# Substitutions in a minibinder against a predicted Chthonomonas acyltransferase

The binder covered a largely helical surface near the N-terminus of a predicted acyltransferase from Chthonomonas. There, leucine, phenylalanine and valine side chains lay among many acidic residues. All structures and effects on binding described here were computed, not measured.

Target sequence: MDYEVICVETSDLLREAFAVRLEVFVKEQGVPEEEELDVYDAEAVHFIAKERGSNKVIGTARLIQKSPEIGKIGRVAVLPDHRGRGVGTQIMQVIESFAHERNLRYLELDAQLQAIPFYERLGYTASGDIFLDAGIQHRKMTKTLHRAEKETSTT

Starting binder: SRAARIQRMIRIAIMKHAVVAEVLVRLVKNPWLLLRRLKSLRERFLRIHALHPDDEGMKRLARELKRLVRETEEAVAKSKMKPPPPEPEQ

In silico complex, binder last:
């Protein structure tokens, strides 16, 4: 692949992740900048997609651990000129691997309505009512990471 | 090592808090919520640091964290904003 997805561990990469979010959510979607960045960014694990040749950061997402078993994915963004290259899928797959290694059992997210099919293809299921967040319609979506087969005791 | 992994995790947490503090101050947002979370990080770190009191990496992180807390407290004081309500219990 012409890009790699990595966990953000430096201030420069974190600022680049924020820049992608500002371009997509603030500039493109009209979310107020003061609503886009929040205190949860200080505690989230951040992920970026970076092009190998240019080293340009072209996508990002964050993972917040809500409880010992539950993670919440948010701020999933890919630069407009880089959509259609599987970047969002790769970001989600890396987050899921990370969450599995951290023993999370459930991942949840709030999907904009137009993005629901994308998350459904990744195994997320929508539930609950439509709600507004920053003036945009969303639904909660969830995925179970570890499905233990039921062991049947035969006696 | 376990100590090295813990130091890396704390360094990254301090870095994220510092970047977010810079952004919130630039946006003229009330930094009280960030200060609360930063103080919680300090409490957790002090318990870990007590287990490694002579580790030079831990001492360096302690100084960086003290500076960040002080700088955030100064931003709160300059903001003249009211403390937000206590966060809901989980």
């Amino acid at each position: 692949m012409d890009y790699e997805v990595i966990c953000v561990e430096t201030s420069d990469l974190l600022r680049e992740a924020f820049a992608v979010r500002l371009e997509v959510f603030v500039k493109e979607q009209g979310v107020p900048e003061e609503e886009e960045l929040d205190v949860y960014d200080a505690e989230a694990v951040h992920f970026i997609a970076k092009e190998r040749g240019s080293n340009k950061v072209i996508g990002t997402a964050r993972l917040i651990q809500k409880s010992p078993e539950i993670g919440k994915i948010g701020r999933v963004a890919v630069l407009p000129d880089h959509r259609g290259r599987g970047v969002g899928t790769q970001i989600m797959q890396v987050i899921e691997s990370f969450a599995h290694e951290r023993n999370l059992r459930y991942l949840e997210l709030d999907a904009q309505l137009q993005a629901i099919p994308f998350y459904e293809r990744l195994g997320y299921t929508a539930s609950g009512d439509i709600f507004l967040d920053a003036g945009i319609q969303h639904r909660k979506m969830t995925k179970t990471l570890h499905r233990a087969e039921k062991e049947t005791s035969t006696t | 090592s376990r100590a090295a992994r813990i130091q890396r995790m704390i360094r990254i947490a301090i870095m994220k808090h510092a970047v977010v503090a810079e952004v919130l101050v630039r946006l003229v947002k009330n930094p009280w919520l960030l200060l609360r979370r930063l103080k919680s990080l300090r409490e957790r770190f002090l318990r870990i640091h007590a287990l490694h009191p002579d580790d030079e990496g831990m001492k360096r992180l302690a100084r960086e964290l003290k500076r960040l807390v002080r700088e955030t407290e100064e931003a709160v004081a300059k903001s003249k904003m009211k403390p937000p309500p206590p966060e809901p219990e989980q």

The binder's first helix ran across target Leu14, Phe18 and Ala42. The following loop met target Glu34 and Leu37, and the second helix reached target Val39, Tyr40 and Glu43. Each variant was made from, and compared with, the best design at that point, called the baseline.

## The contact faces of both helices

Met15→Ser, in the first helix, ranked worse and was not kept. The methionine had rested against target Glu9, Thr10 and Ser11. Serine is probably too short to cover that patch, although the variant could not be placed reliably on the target.

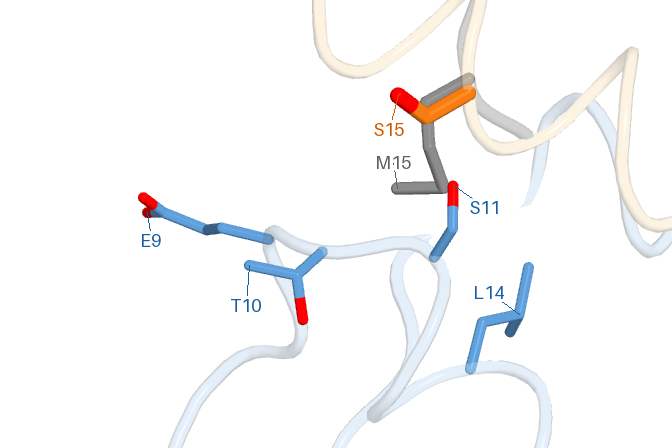
Met15→Ser beside target Glu9, Thr10, Ser11 and Leu14, with the old side chain gray, the new one orange and target residues blue. These views use one predicted model apiece and draw its polar contacts as dashes; the text follows the consensus of the predictions, so the two can differ.

Lys16→Tyr + Leu34→Pro + Arg37→Val was predicted to be strongly deleterious. Binder Lys16 had hydrogen-bonded to the backbone of target Ala44, while in the second helix Leu34 touched target Val39 and Arg37 formed a salt bridge with target Glu43. Lost polar contacts or a proline-distorted helix could be responsible, but no dependable pose emerged.

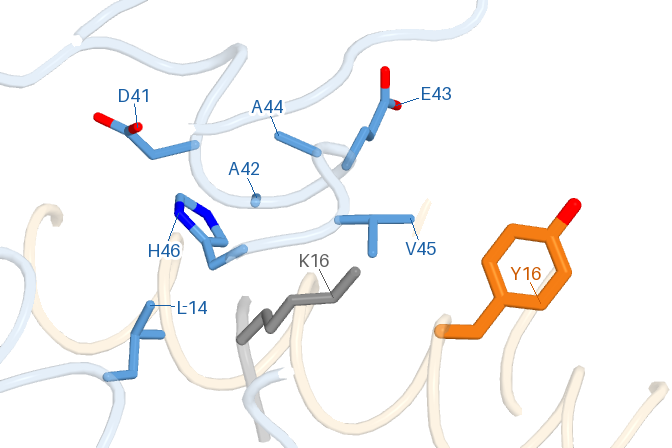
Lys16→Tyr, overlaid on the earlier pose, near target Leu14, Ala42 and Ala44.

Met9→Ala + Met15→Asp + Arg47→Lys ranked far worse. Of these positions, only Met15 had made steady contact with the target. Aspartate there might be repelled by target Glu9, but the binding mode was uncertain and the three effects could not be separated.

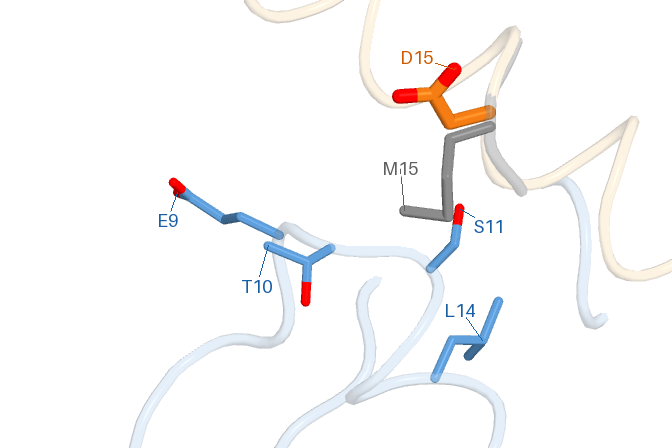
Met15→Asp with target Glu9, Thr10, Ser11 and Leu14.

## The region around target Leu37 and Val39

Val23→Tyr + Leu24→Pro, late in the first helix, ranked far better and became the baseline. Tyrosine kept the valine's contact with target Leu37 and also reached Phe18, a plausible partner for an aromatic ring. Binder Leu24 had grazed target Leu37, whereas proline made no lasting contact. Binder Val20 also gained target Phe18, and the backbone of binder Lys29 hydrogen-bonded to those of target Glu34 and Leu37.

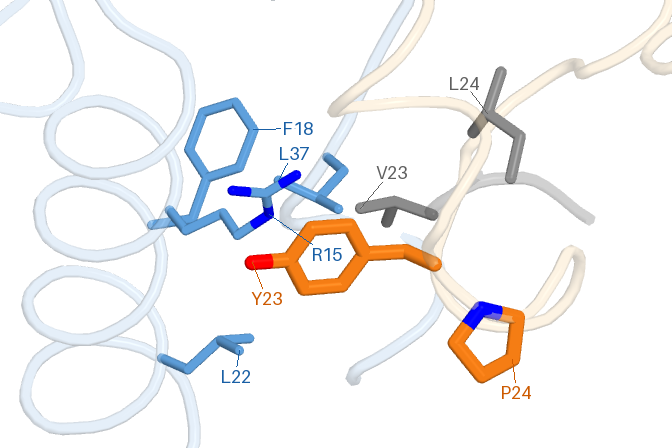
Val23→Tyr + Leu24→Pro with target Arg15, Phe18, Leu22 and Leu37.

For Arg26→Lys + Arg37→Met, the prediction was strongly deleterious. The arginines, one in each helix, had formed salt bridges with target Glu33 and Glu43, respectively. Both bridges disappeared, even though lysine kept the positive charge, and methionine settled against target Asp38 and Val39. The binder shifted and lost further contacts, suggesting that one or both arginines had helped to position it.

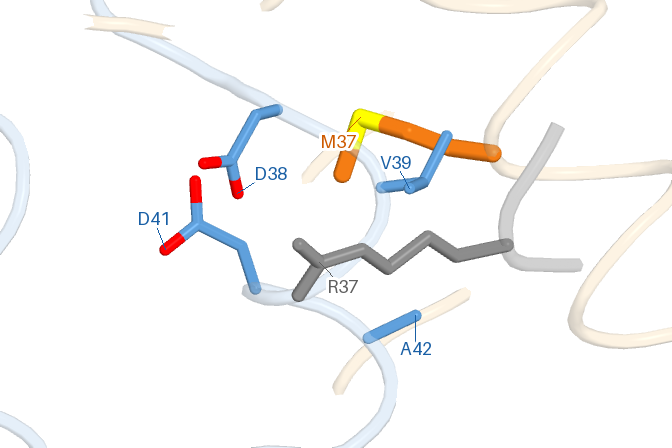
Arg37→Met near target Asp38, Val39, Asp41 and Ala42, with the old binder overlaid on the new pose.

The reversion Pro24→Leu ranked far worse, so proline stayed. Leucine reached target Val39, but binder Leu34 lost that residue, and Lys29 exchanged its backbone-to-backbone hydrogen bonds for other contacts with target Glu34. Proline therefore mattered in this background, perhaps through the shape of the neighbouring loop.

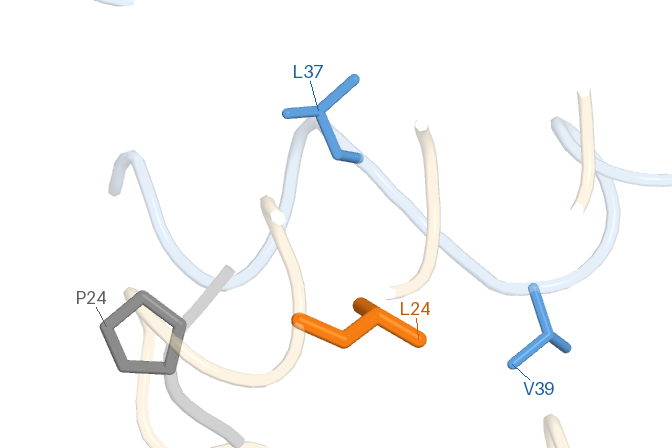
Pro24→Leu near target Leu37 and Val39, with the old binder overlaid on the new pose.

## The N-terminal part of the first helix

On its own, Met15→Asp was predicted to be strongly deleterious. The methionine's packing against target Glu9, Thr10 and Ser11 dwindled to a marginal contact with Ser11, and binder Ile12 lost target Glu9. A short, negatively charged side chain probably suited this acidic edge poorly.

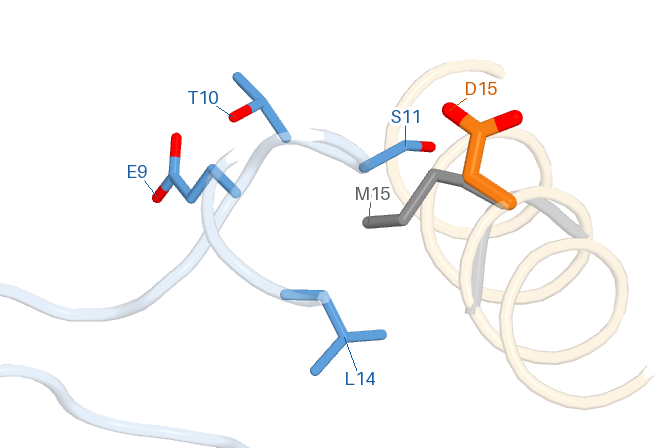
Met15→Asp beside target Glu9, Thr10, Ser11 and Leu14.

Gln7→Arg ranked better and was carried forward. Neither side chain touched the target consistently. Elsewhere, binder Met15 gained target Leu14, and Lys29 lost its backbone hydrogen bond with target Glu34. Added positive charge may have complemented the acidic surface, but the contacts gave no clear explanation.

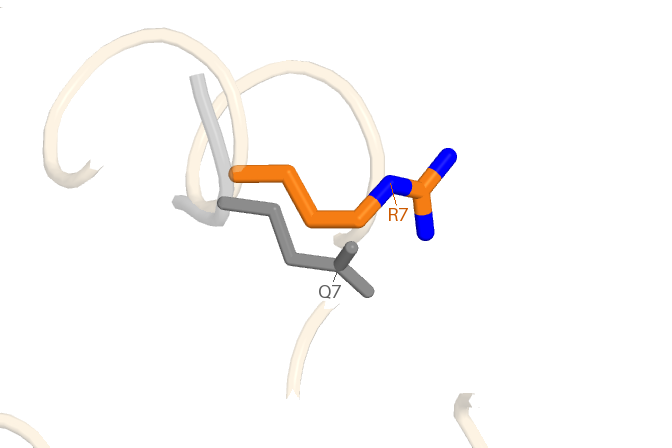
Gln7→Arg, with no target residue near enough to be shown.

## The loop and its flanking turns

Val28→Thr, in the loop, ranked worse and was set aside. Valine had only brushed target Leu37, and threonine made no persistent contact. The adjacent binder Lys29 lost its backbone hydrogen bond with target Leu37 and its packing against Asp38, which may have outweighed contacts gained by the helices.

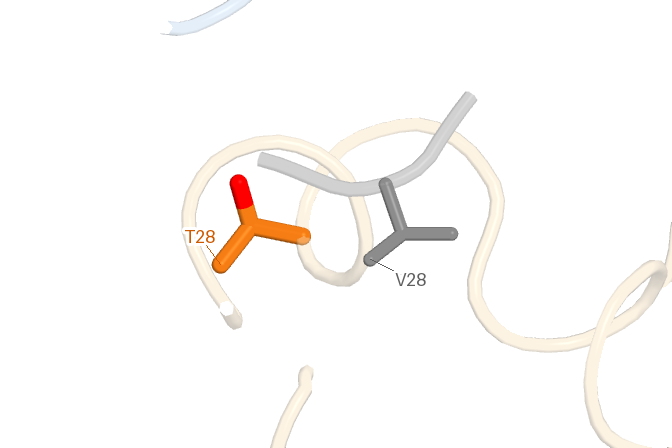
Val28→Thr, with the old binder overlaid on the new pose and no target residue close enough to draw.

Ile6→Thr + Val28→Thr + Leu34→Lys was predicted to be beneficial, and all three substitutions entered the baseline. Position 6 had no steady target contact before or after, Thr28 lightly touched target Glu34, and Lys34 gave up the leucine's contact with target Val39. Binder Leu27 and Leu33 gained target Leu37 and Glu34, respectively. Because Val28→Thr alone had ranked worse, the benefit presumably depended on one or both of its companions.

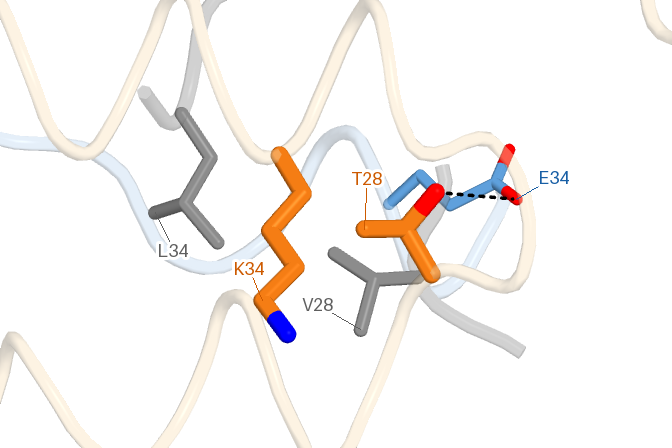
Val28→Thr + Leu34→Lys with target Glu34, the old binder overlaid on the new pose.

Pro24→Leu, applied to this baseline, ranked better and was retained. Where proline had made no stable contact, leucine skimmed target Leu37, Asp38 and Val39. Binder Tyr23 gained target Arg15, and the backbones of binder Lys29 and Gln90 hydrogen-bonded to target Glu34 and Lys66, respectively. The loop's backbone-to-backbone bonds, lost when this substitution was first tried, were already absent, which may explain the opposite outcome.

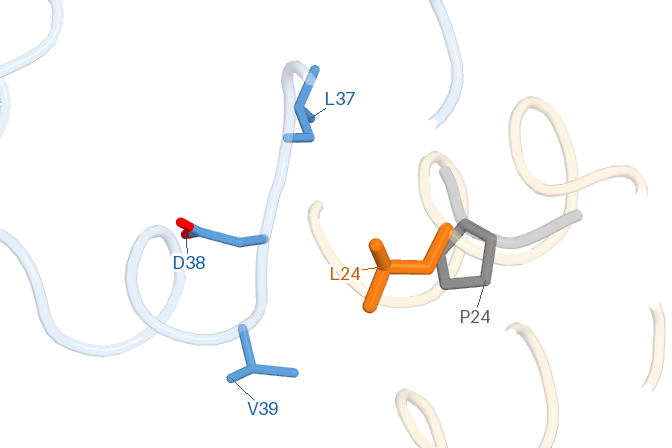
Pro24→Leu with target Leu37, Asp38 and Val39.

## The target surface from Glu9 to Phe18

Met15→Asn was predicted to be neutral and was not adopted. Methionine had covered target Glu9, Thr10, Ser11 and Leu14, whereas asparagine scarcely reached Glu9 and Ser11. Extensive packing was thus apparently dispensable in this background. Charge may distinguish asparagine from aspartate, but it cannot explain the serine result, and the three were tested on different baselines.

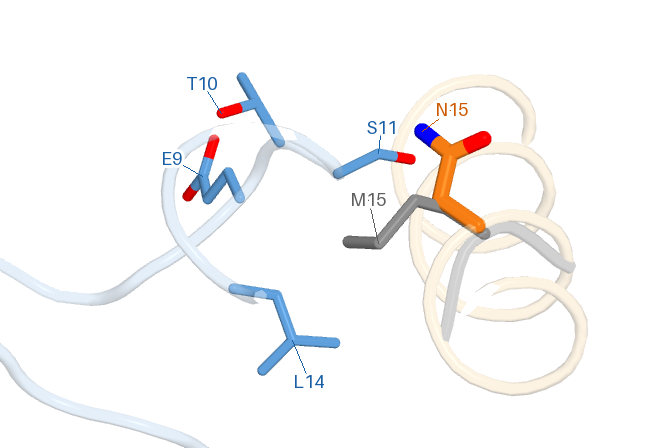
Met15→Asn beside target Glu9, Thr10, Ser11 and Leu14.

Arg8→Lys, early in the first helix, left the ranking about the same and the baseline unchanged. Lysine formed a salt bridge with target Glu9, which arginine had hardly touched. Such a peripheral ion pair may contribute little in competition with water.

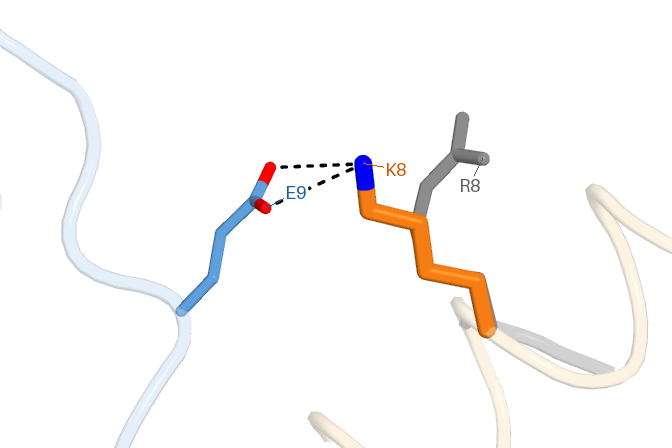
Arg8→Lys with target Glu9.

The prediction for Glu22→Gly was neutral, and glutamate stayed. Glycine removed the first helix's salt bridge with target Arg15 and supplied no replacement, suggesting that this bridge added little to predicted binding.

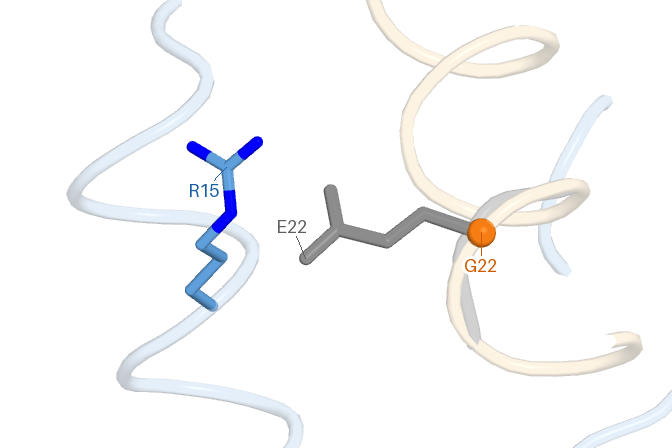
Glu22→Gly with target Arg15.

Val19→Tyr + Leu41→Trp, one substitution in each helix, ranked far worse. Tyrosine kept the valine's contacts with target Leu14, Arg15 and Phe18 but lost Ser11, while tryptophan leaned on target Val39, which leucine had only grazed. Binder Lys16 lost target Leu14, and binder Glu22 and Tyr23 both lost target Arg15. The added bulk may have crowded the interface, although neither substitution was tested alone.

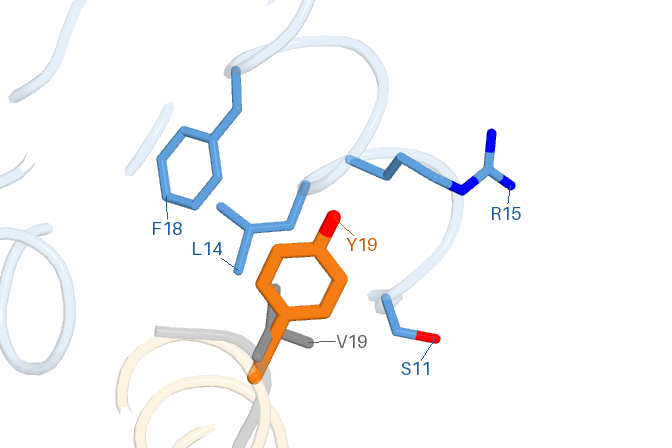
Val19→Tyr with target Ser11, Leu14, Arg15 and Phe18.

## The whole interface

The best design carried Ile6→Thr + Gln7→Arg + Val23→Tyr + Val28→Thr + Leu34→Lys, with position 24 back at leucine. It ranked far better than the starting binder, and its interface was predicted with confidence.

Final binder: SRAARTRRMIRIAIMKHAVVAEYLVRLTKNPWLKLRRLKSLRERFLRIHALHPDDEGMKRLARELKRLVRETEEAVAKSKMKPPPPEPEQ

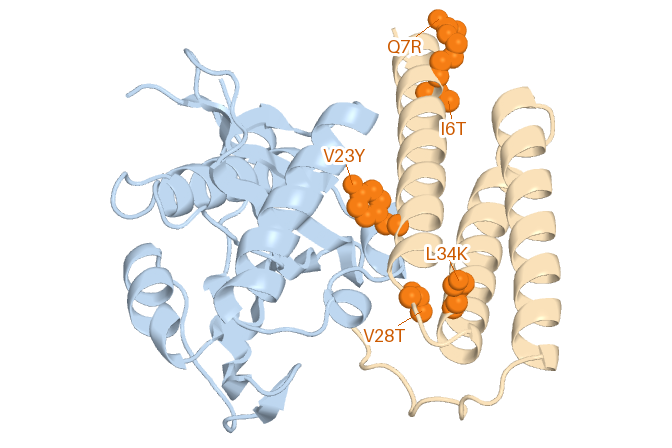
The final complex, with the target pale blue, the binder pale orange and side chains that differ from the start as orange spheres.

In this model, binder Val19, Val20 and Tyr23 formed a nonpolar core around target Phe18, and Lys16 hydrogen-bonded to the backbone of target Ala44. Binder Lys29 and Arg37 hydrogen-bonded to target Glu34, while binder Arg44 now lay against target Val39 and Tyr40 and supplied the salt bridge to Glu43.

The predictions favored designs with compact nonpolar side chains at binder positions 19 and 20, an aromatic ring at 23, lysine at 16 and arginines facing the acidic rim, although this evidence came mainly from contacts and combined substitutions. They also favored arginine at 7 and accepted methionine or asparagine at 15, while salt bridges from 8 and 22 made little difference. They disfavored aspartate or serine at 15, replacing Arg26 and Arg37 together, and enlarging 19 and 41 together. Substitutions at 24 and 28 fared differently according to the surrounding sequence and were best judged together with the loop.